The target was a DUF503 domain-containing protein from Syntrophomonadaceae bacterium.

Target sequence: MLILYGTIEIFMPYSNSLKAKRKIVNSLVDRLRKRVNLSISEVDYHDLWQRSLIGFAIVNSNQKELEKYVTYINDTLFNYFSDIEITAFDYDIISIENN

Starting nanobody (VHH), numbered sequentially along the chain: QVQLVETGGGLVQAGGSLRLSCVASGGSFRIQQMGWFRQAPGKERDFVAGIRWVSGSTYYQDSVKGRFTISRDNAKNTVYLQMNSLKPEDTAVYYCKAFGKYTDPDNPVFQVWGRGTLVTVSS

Structure prediction before any mutation:
């Protein structure tokens, strides 16, 4: 069993409230969930207007498929969210033995 | 492997100016975004400014808006940071970061940091 997991850190220069930030974060999360069956949520900076850390995880049996999801997530961030700065996109793929 | 090299750091008096440069090189790739971060002693590395490569859209941390200008030269894979009206609080090691894709269809995305360049602003 393989797990792709990681974080996306963003800076939102035009966000001026927690409500404005939530709208941006929800839009990003919703866009990713349309094509990828992933667990995803904000995991840090909940009280900051302009900063968010978003955690995600994807289970699959095929490493090549997970690598395609990395590319898809990357392209979504840089093609559809031009009003925010992506400050980090960190991930890893681990193997967990199923018994 | 893509590498980033920063230049232009140094010692400057408050109210002065510096221009940083960062060149991406090494292999065949396309840049998606480049930006500048800074780290003062005992502090976390903080975002300063960023530029989307294709659109040219720019983003600034509030504390540097109006004083710093990010720009790029697409042909040279180079990003610049013009820093004006410098304050002692701007003293930090400035790091370049790049996001992009290799042109090899089997090689995916990259994120790379430069080694950093020291900017010291004296009062």
């Amino acid at each position: 069993m393989l797990i792709l997991y990681g974080t996306i850190e963003i800076f939102m220069p035009y966000s001026n409230s927690l409500k404005a930030k939530r709208k941006i974060v929800n839009s990003l999360v919703d866009r990713l969930r349309k094509r990828v069956n992933l667990s995803i949520s904000e995991v840090d900076y909940h009280d900051l207007w302009q900063r968010s850390l978003i955690g995600f995880a994807i289970v699959n049996s095929n490493q090549k498929e997970l690598e395609k999801y990395v590319t898809y997530i990357n392209d979504t961030l840089f093609n559809y969210f031009s009003d925010i700065e992506i400050t980090a996109f960190d991930y890893d793929i681990i193997s967990i033995e199923n018994n | 492997q893509v590498q980033l090299v920063e230049t232009g750091g140094g010692l400057v008096q408050a109210g002065g100016s510096l221009r940083l440069s960062c060149v991406a090189s090494g292999g065949s790739f396309r840049i998606q975004q480049m930006g500048w971060f800074r780290q003062a002693p005992g502090k976390e590395r903080d975002f300063v400014a960023g530029i989307r490569w294709v659109s040219g859209s720019t983003y600034y941390q509030d504390s540097v808006k109006g004083r710093f200008t990010i720009s790029r030269d697409n042909a040279k894979n180079t990003v610049y940071l013009q820093m004006n009206s410098l304050k002692p609080e701007d003293t930090a090691v400035y790091y370049c970061k790049a996001f992009g894709k290799y042109t090899d269809p089997d090689n995916p995305v990259f994120q790379v940091w430069g080694r950093g360049t020291l900017v010291t602003v004296s009062s």

All structures, and all verdicts on whether a mutation helped, hurt or preserved binding, came from computation rather than measurement.

Following G50->A + R52->K + P108->Y, the complex showed severely impaired predicted binding relative to the starting design, which remained the baseline. In CDR2, R52 had lain against target F78 and S82 and hydrogen-bonded to the target backbone at F78, F81 and I84, while G50 had grazed target E85. P108, in CDR3, had no consistent contact. The variant could not be placed reliably on the target, and no single mutation could be blamed.

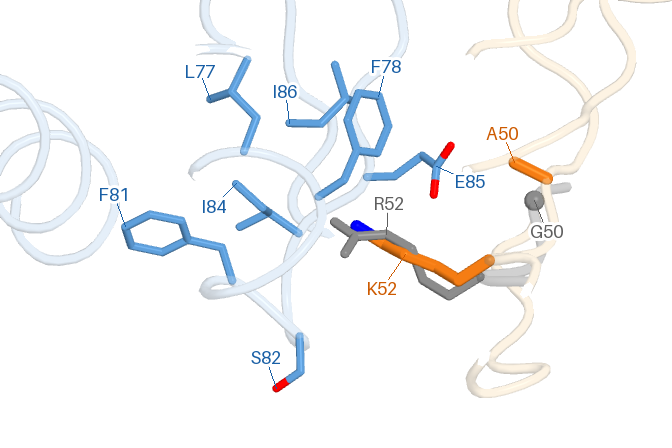
R52->K and G50->A near target F78, F81, I84 and E85, with old side chains gray, new ones orange and target residues blue. Dashes in these pictures mark polar contacts in a single prediction; a bond that most other predictions lack is treated as absent in the text.

Versus the baseline, R52->K + Y59->R + F99->Y was predicted to bind worse. Binder K52 kept the backbone hydrogen bond to target I84 but lost those to F78 and F81. R59, also in CDR2, stayed against target P13 and E85 but exchanged D83 for I84. In CDR3, Y99 replaced the packing against target T87 and A88 with backbone hydrogen bonds. This step did not separate the effects.

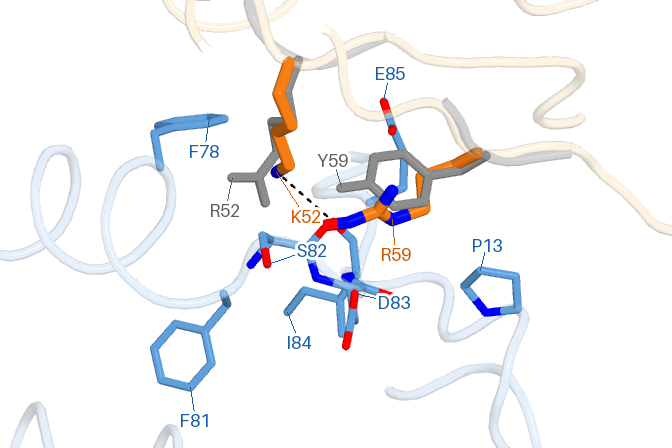
Y59->R and R52->K beside target P13, F78, S82 and E85.

The predicted affinity of the G35->S variant came out ahead, and it became the baseline. G35, in CDR1, had made no lasting contact, whereas the serine hydrogen-bonded to target E85. A small hydroxyl is a good partner for a carboxylate, and this bond apparently outweighed the packing lost between binder Q33 and target E85 and between binder F47 and target T87.

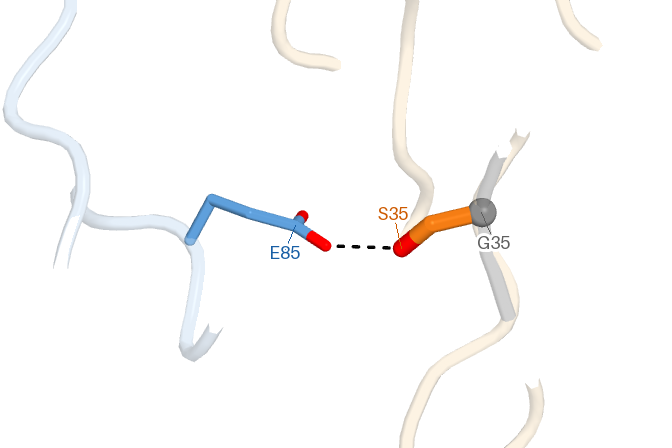
G35->S beside target E85.

When T58->E was introduced, the modelled complex was about as tight as before, and the baseline was kept. This CDR2 residue had hydrogen-bonded to target Y14 through its own backbone, while the glutamate only brushed Y14. Neither that bond nor the added charge seemed to matter much.

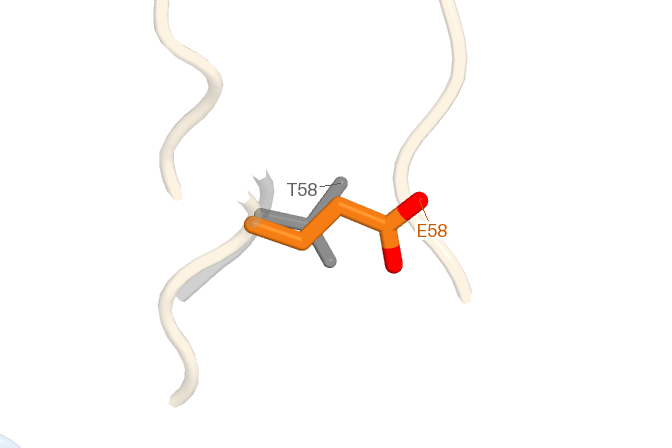
T58->E, with no target residue close enough to be drawn.

In silico, the affinity of the S35->R variant declined sharply from the baseline. Serine's hydrogen bond to target E85 was given up, and no dependable binding mode emerged. Although arginine could in principle pair with glutamate, a position that accommodated glycine and serine probably had no room for it.

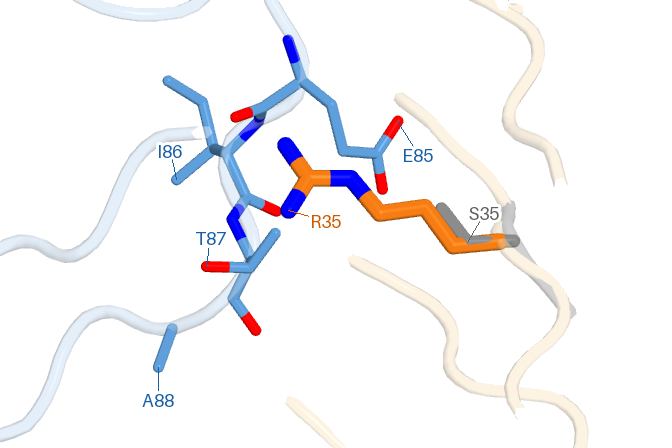
S35->R, laid onto the earlier design's pose, near target E85, I86, T87 and A88.

The reading on F99->L was a large loss in predicted affinity. The binder's phenyl ring had spanned target F78, I86, T87 and A88, but leucine reached only I86. Binder Q33, Y59 and Q61 also lost their packing against target F78, I84 and F11, respectively. Hydrophobicity alone therefore seemed insufficient, and the broad ring may have helped seat the rest of the interface.

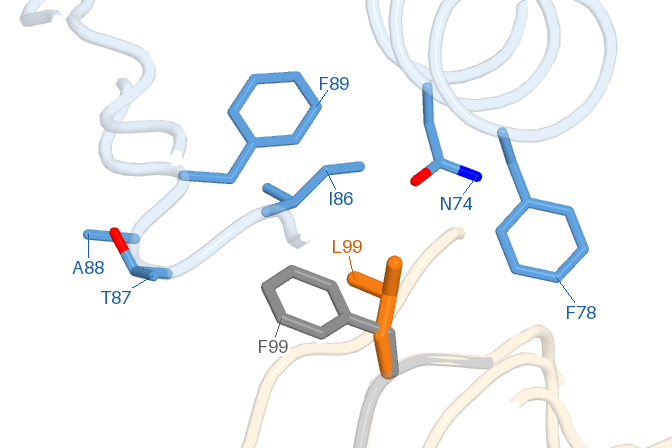
F99->L among target F78, I86, T87 and A88.

Following V109->K, the complex showed impaired predicted binding. The CDR3 valine had rested against target N74 and Y91, whereas the long, charged lysine held no contact. Binder D106 gained a salt bridge with target K64, and binder P108 and F47 met target E67 and T87, respectively, but these apparently did not make up for the loss of a compact nonpolar side chain.

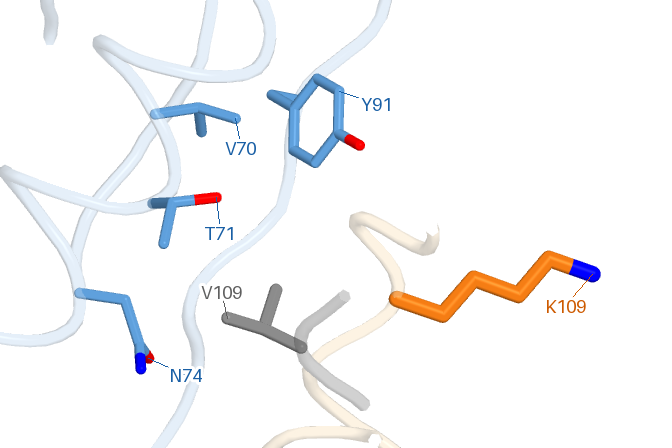
V109->K near target V70, N74 and Y91.

Versus the baseline, Y59->L was predicted to bind better, and it was carried forward. Leucine preserved the tyrosine's contacts with target P13, Y14, D83 and I84 and added E85. Elsewhere, binder Q111 gained a hydrogen bond to target D90, while binder Q61 left target F11. The smaller, branched side chain may have fitted more closely between these target loops.

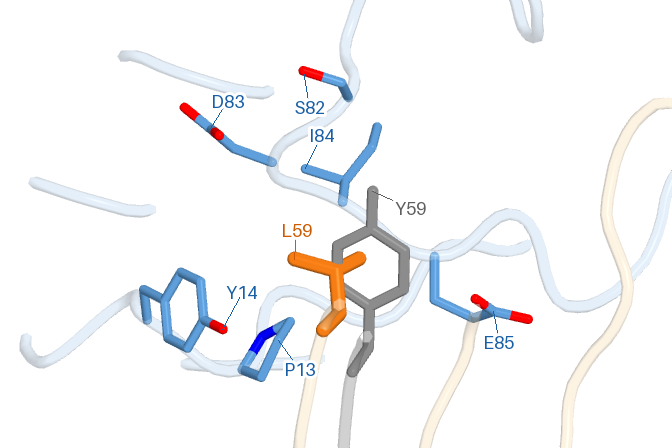
Y59->L beside target P13, Y14, D83, I84 and E85.

The computed affinity of the I51->M + V54->S + V109->P variant came out ahead, making it the new baseline. In CDR2, position 51 made no regular contact before or after, and S54 grazed target F78, which the valine had not. Binder P109 stayed against target N74 but lost Y91. Proline may have stiffened CDR3, but the contacts did not explain the gain, and no mutation could be credited alone.

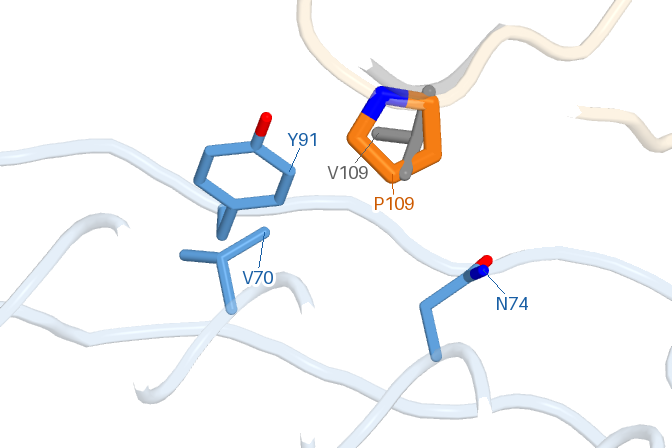
V109->P near target V70, N74 and Y91.

When L59->Y was introduced, the modelled complex was weaker. The restored tyrosine hydrogen-bonded to the target backbone at S82 and I84 but lost the contact with Y14, and a salt bridge between binder E44 and target R51 disappeared. Leucine was thus favored in both backgrounds, suggesting that fit mattered more here than added hydrogen bonds.

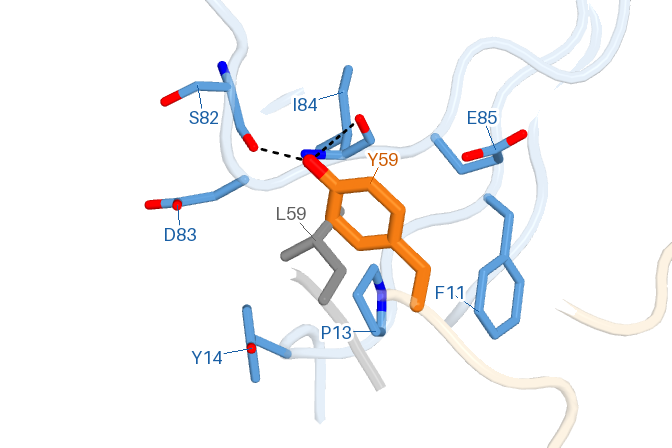
L59->Y beside target P13, Y14, S82 and I84.

In silico, the affinity of the R52->L variant was on par with the baseline, which retained arginine. R52 had hydrogen-bonded to the target backbone at L77, F78, Y80, F81 and I84, where a helix ends in a loop. Leucine kept only the packing against F78. New hydrogen bonds from binder S54 to the target F78 backbone and from the binder Y60 backbone to target Y14 may have compensated. Burying arginine also costs hydration, so its network may have been worth less than it looked.

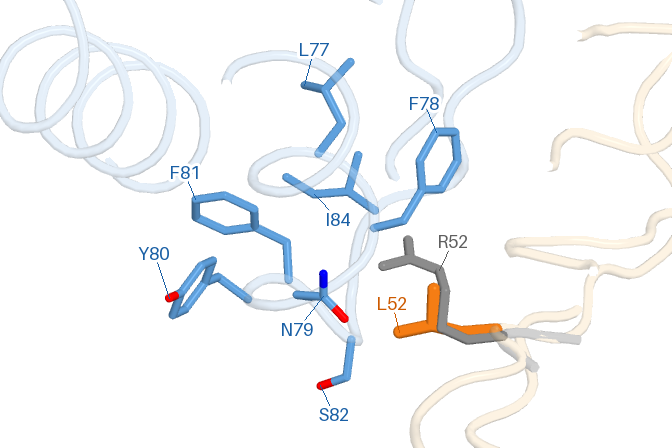
R52->L near target L77, F78, Y80, F81 and I84.

For S54->A, the prediction was probably no real difference, and serine was retained. The serine had made only glancing contact with target F78, and alanine made none that persisted. The hydroxyl appeared to contribute little in this background.

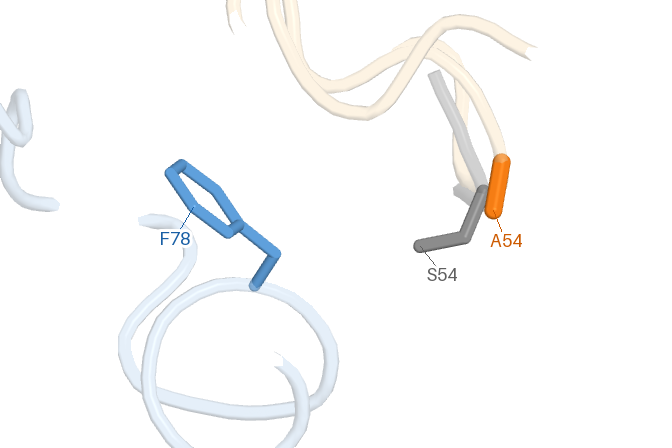
S54->A near target F78.

Following R52->S + S57->R + Q111->R, the complex showed greatly impaired predicted binding. Binder S52 lost the arginine's backbone hydrogen bonds and scarcely reached target F78. R57, in CDR2, only skimmed target S82 and D83, and R111, in CDR3, gave up the glutamine's hydrogen bond to the target F89 backbone. Binder F99 picked up contact with F89, but the salt bridge from binder E44 to target R51 was lost. Weakening separate parts of the interface together may have been the cause, though the shares were unresolved.

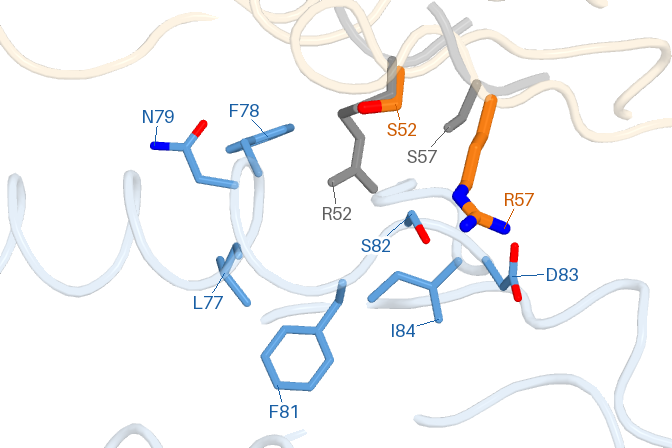
R52->S and S57->R near target F78, S82 and D83.

Versus the baseline, P108->A was predicted to bind about equally well, and it was not adopted. The proline had just grazed target Y91, and alanine had no stable contact, consistent with a peripheral CDR3 position.

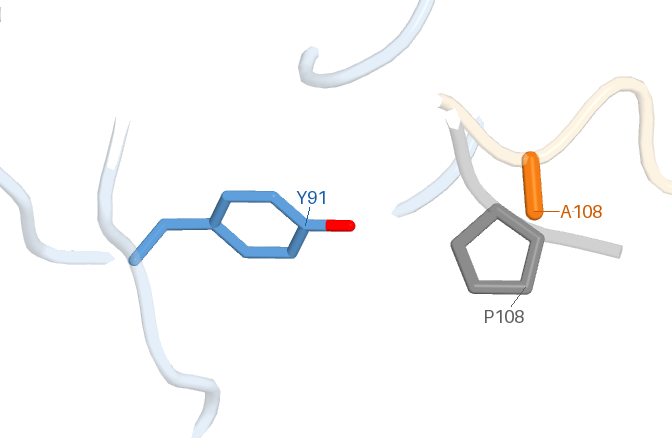
P108->A near target Y91.

The predicted affinity of the F99->Y variant came out far behind the baseline. Tyrosine stayed against target F78 and I86 but lost T87 and A88, without the backbone hydrogen bonds it had formed in the earlier combination. The added hydroxyl probably kept the ring from lying flush against the target strand.

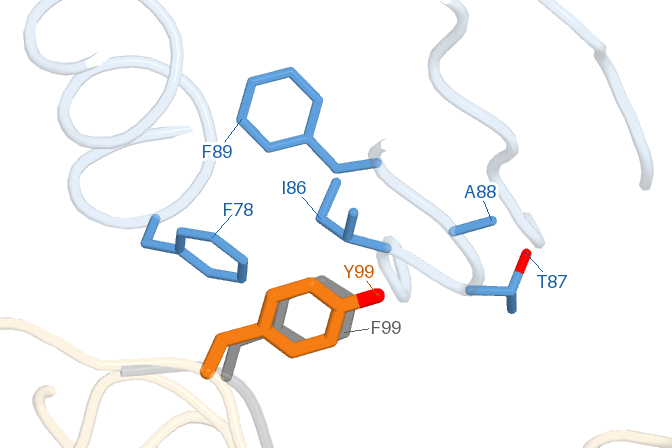
F99->Y among target F78, I86, T87 and A88.

When R52->K was introduced alone, the modelled complex was essentially no different, and arginine stayed. Lysine lay against target S82 rather than F78 and kept only the backbone hydrogen bond to I84, while the binder Y60 backbone gained one to target Y14. This suggested that the losses in the earlier combinations containing K52 owed more to the accompanying mutations, although the background had since changed.

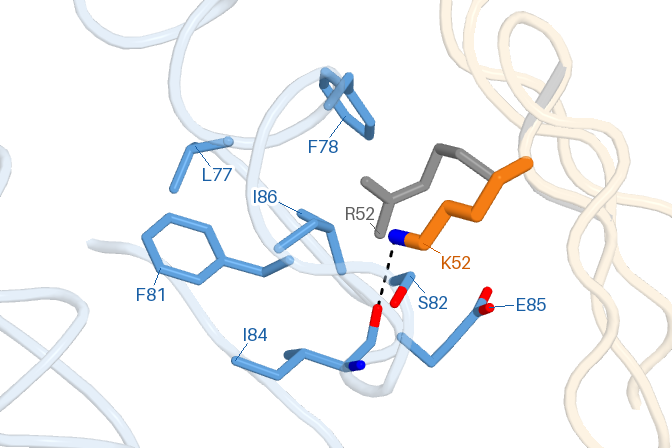
R52->K near target F78, S82 and I84.

In silico, the affinity of the F99->R variant fell far below the baseline. Arginine contacted target F78 and I86 but not T87 or A88. Binder Q33 and R52 lost their hydrogen bonds to the target backbone at I86 and L77, respectively, although binder P109 gained contact with target T71. A flexible, charged side chain was presumably a poor match for this largely nonpolar patch.

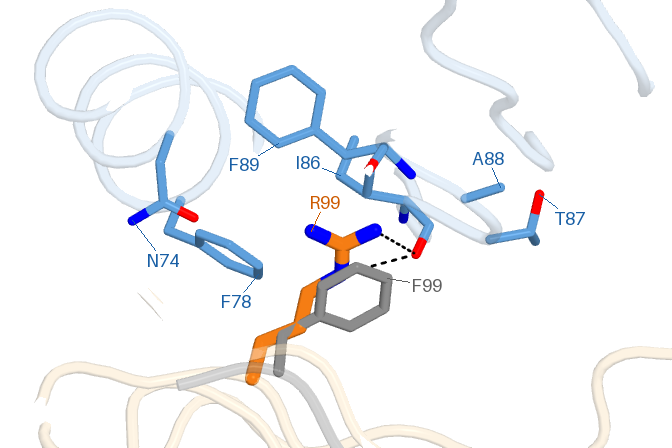
F99->R among target F78, I86, T87 and A88.

The verdict on F99->P was a large loss in predicted affinity. No trustworthy complex was obtained once the ring covering target F78, I86, T87 and A88 was removed. Proline was probably too short to cover that surface and may also have distorted the base of CDR3.

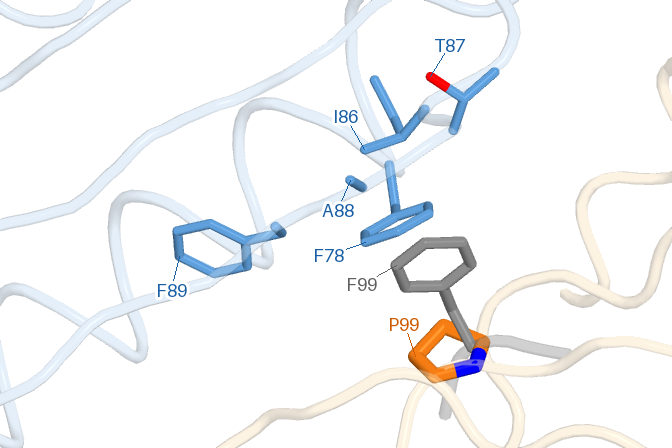
F99->P near target F78, I86, T87 and A88.

The best design carried G35->S + I51->M + V54->S + Y59->L + V109->P. It was predicted to bind far better than the starting nanobody, with a confidently modelled interface.

Final sequence: QVQLVETGGGLVQAGGSLRLSCVASGGSFRIQQMSWFRQAPGKERDFVAGMRWSSGSTLYQDSVKGRFTISRDNAKNTVYLQMNSLKPEDTAVYYCKAFGKYTDPDNPPFQVWGRGTLVTVSS

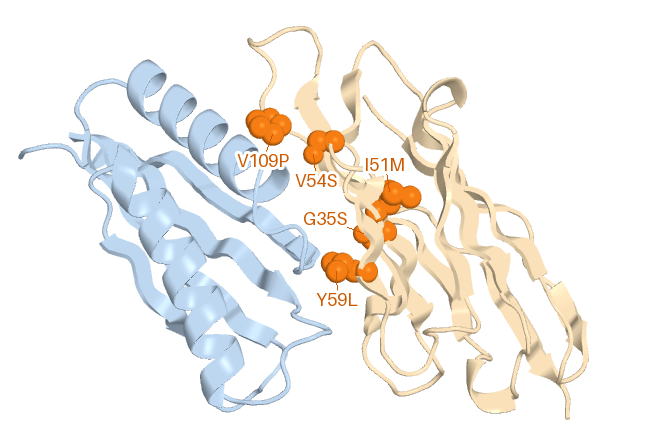
The whole final complex, with the target pale blue, the binder pale orange and side chains that differ from the start as orange spheres.

Overall, the predictions favored a binder that covered target F78 and the strand from E85 to F89 with closely fitting side chains. The clearest requirement was phenylalanine at binder position 99, against target F78, I86, T87 and A88, where leucine, tyrosine, arginine and proline each caused a large predicted loss. Binder position 35 favored a small hydrogen-bond donor, serine, toward target E85, and position 59 favored leucine over tyrosine beside target P13, Y14 and D83 to E85. A compact nonpolar residue, valine or proline, suited position 109 next to target N74. Position 52 accepted arginine, lysine or leucine, and the single mutations at 54, 58 and 108 made little difference.

The final model also relied on contacts that were never tested individually. Binder Q32 and Q33 flanked target F78 and hydrogen-bonded to target N74 and E85, respectively, while Q33, K97 and Q111 bonded to the backbone of the target strand. Framework F37 and F47 covered target T87, F11 and E85, and binder K101 and E44 formed salt bridges with target D75 and R51. The predictions argued for preserving this arrangement, and against long charged side chains at binder positions 35 and 109, any of the tested replacements for F99, and trading close packing at position 59 for extra hydrogen bonds.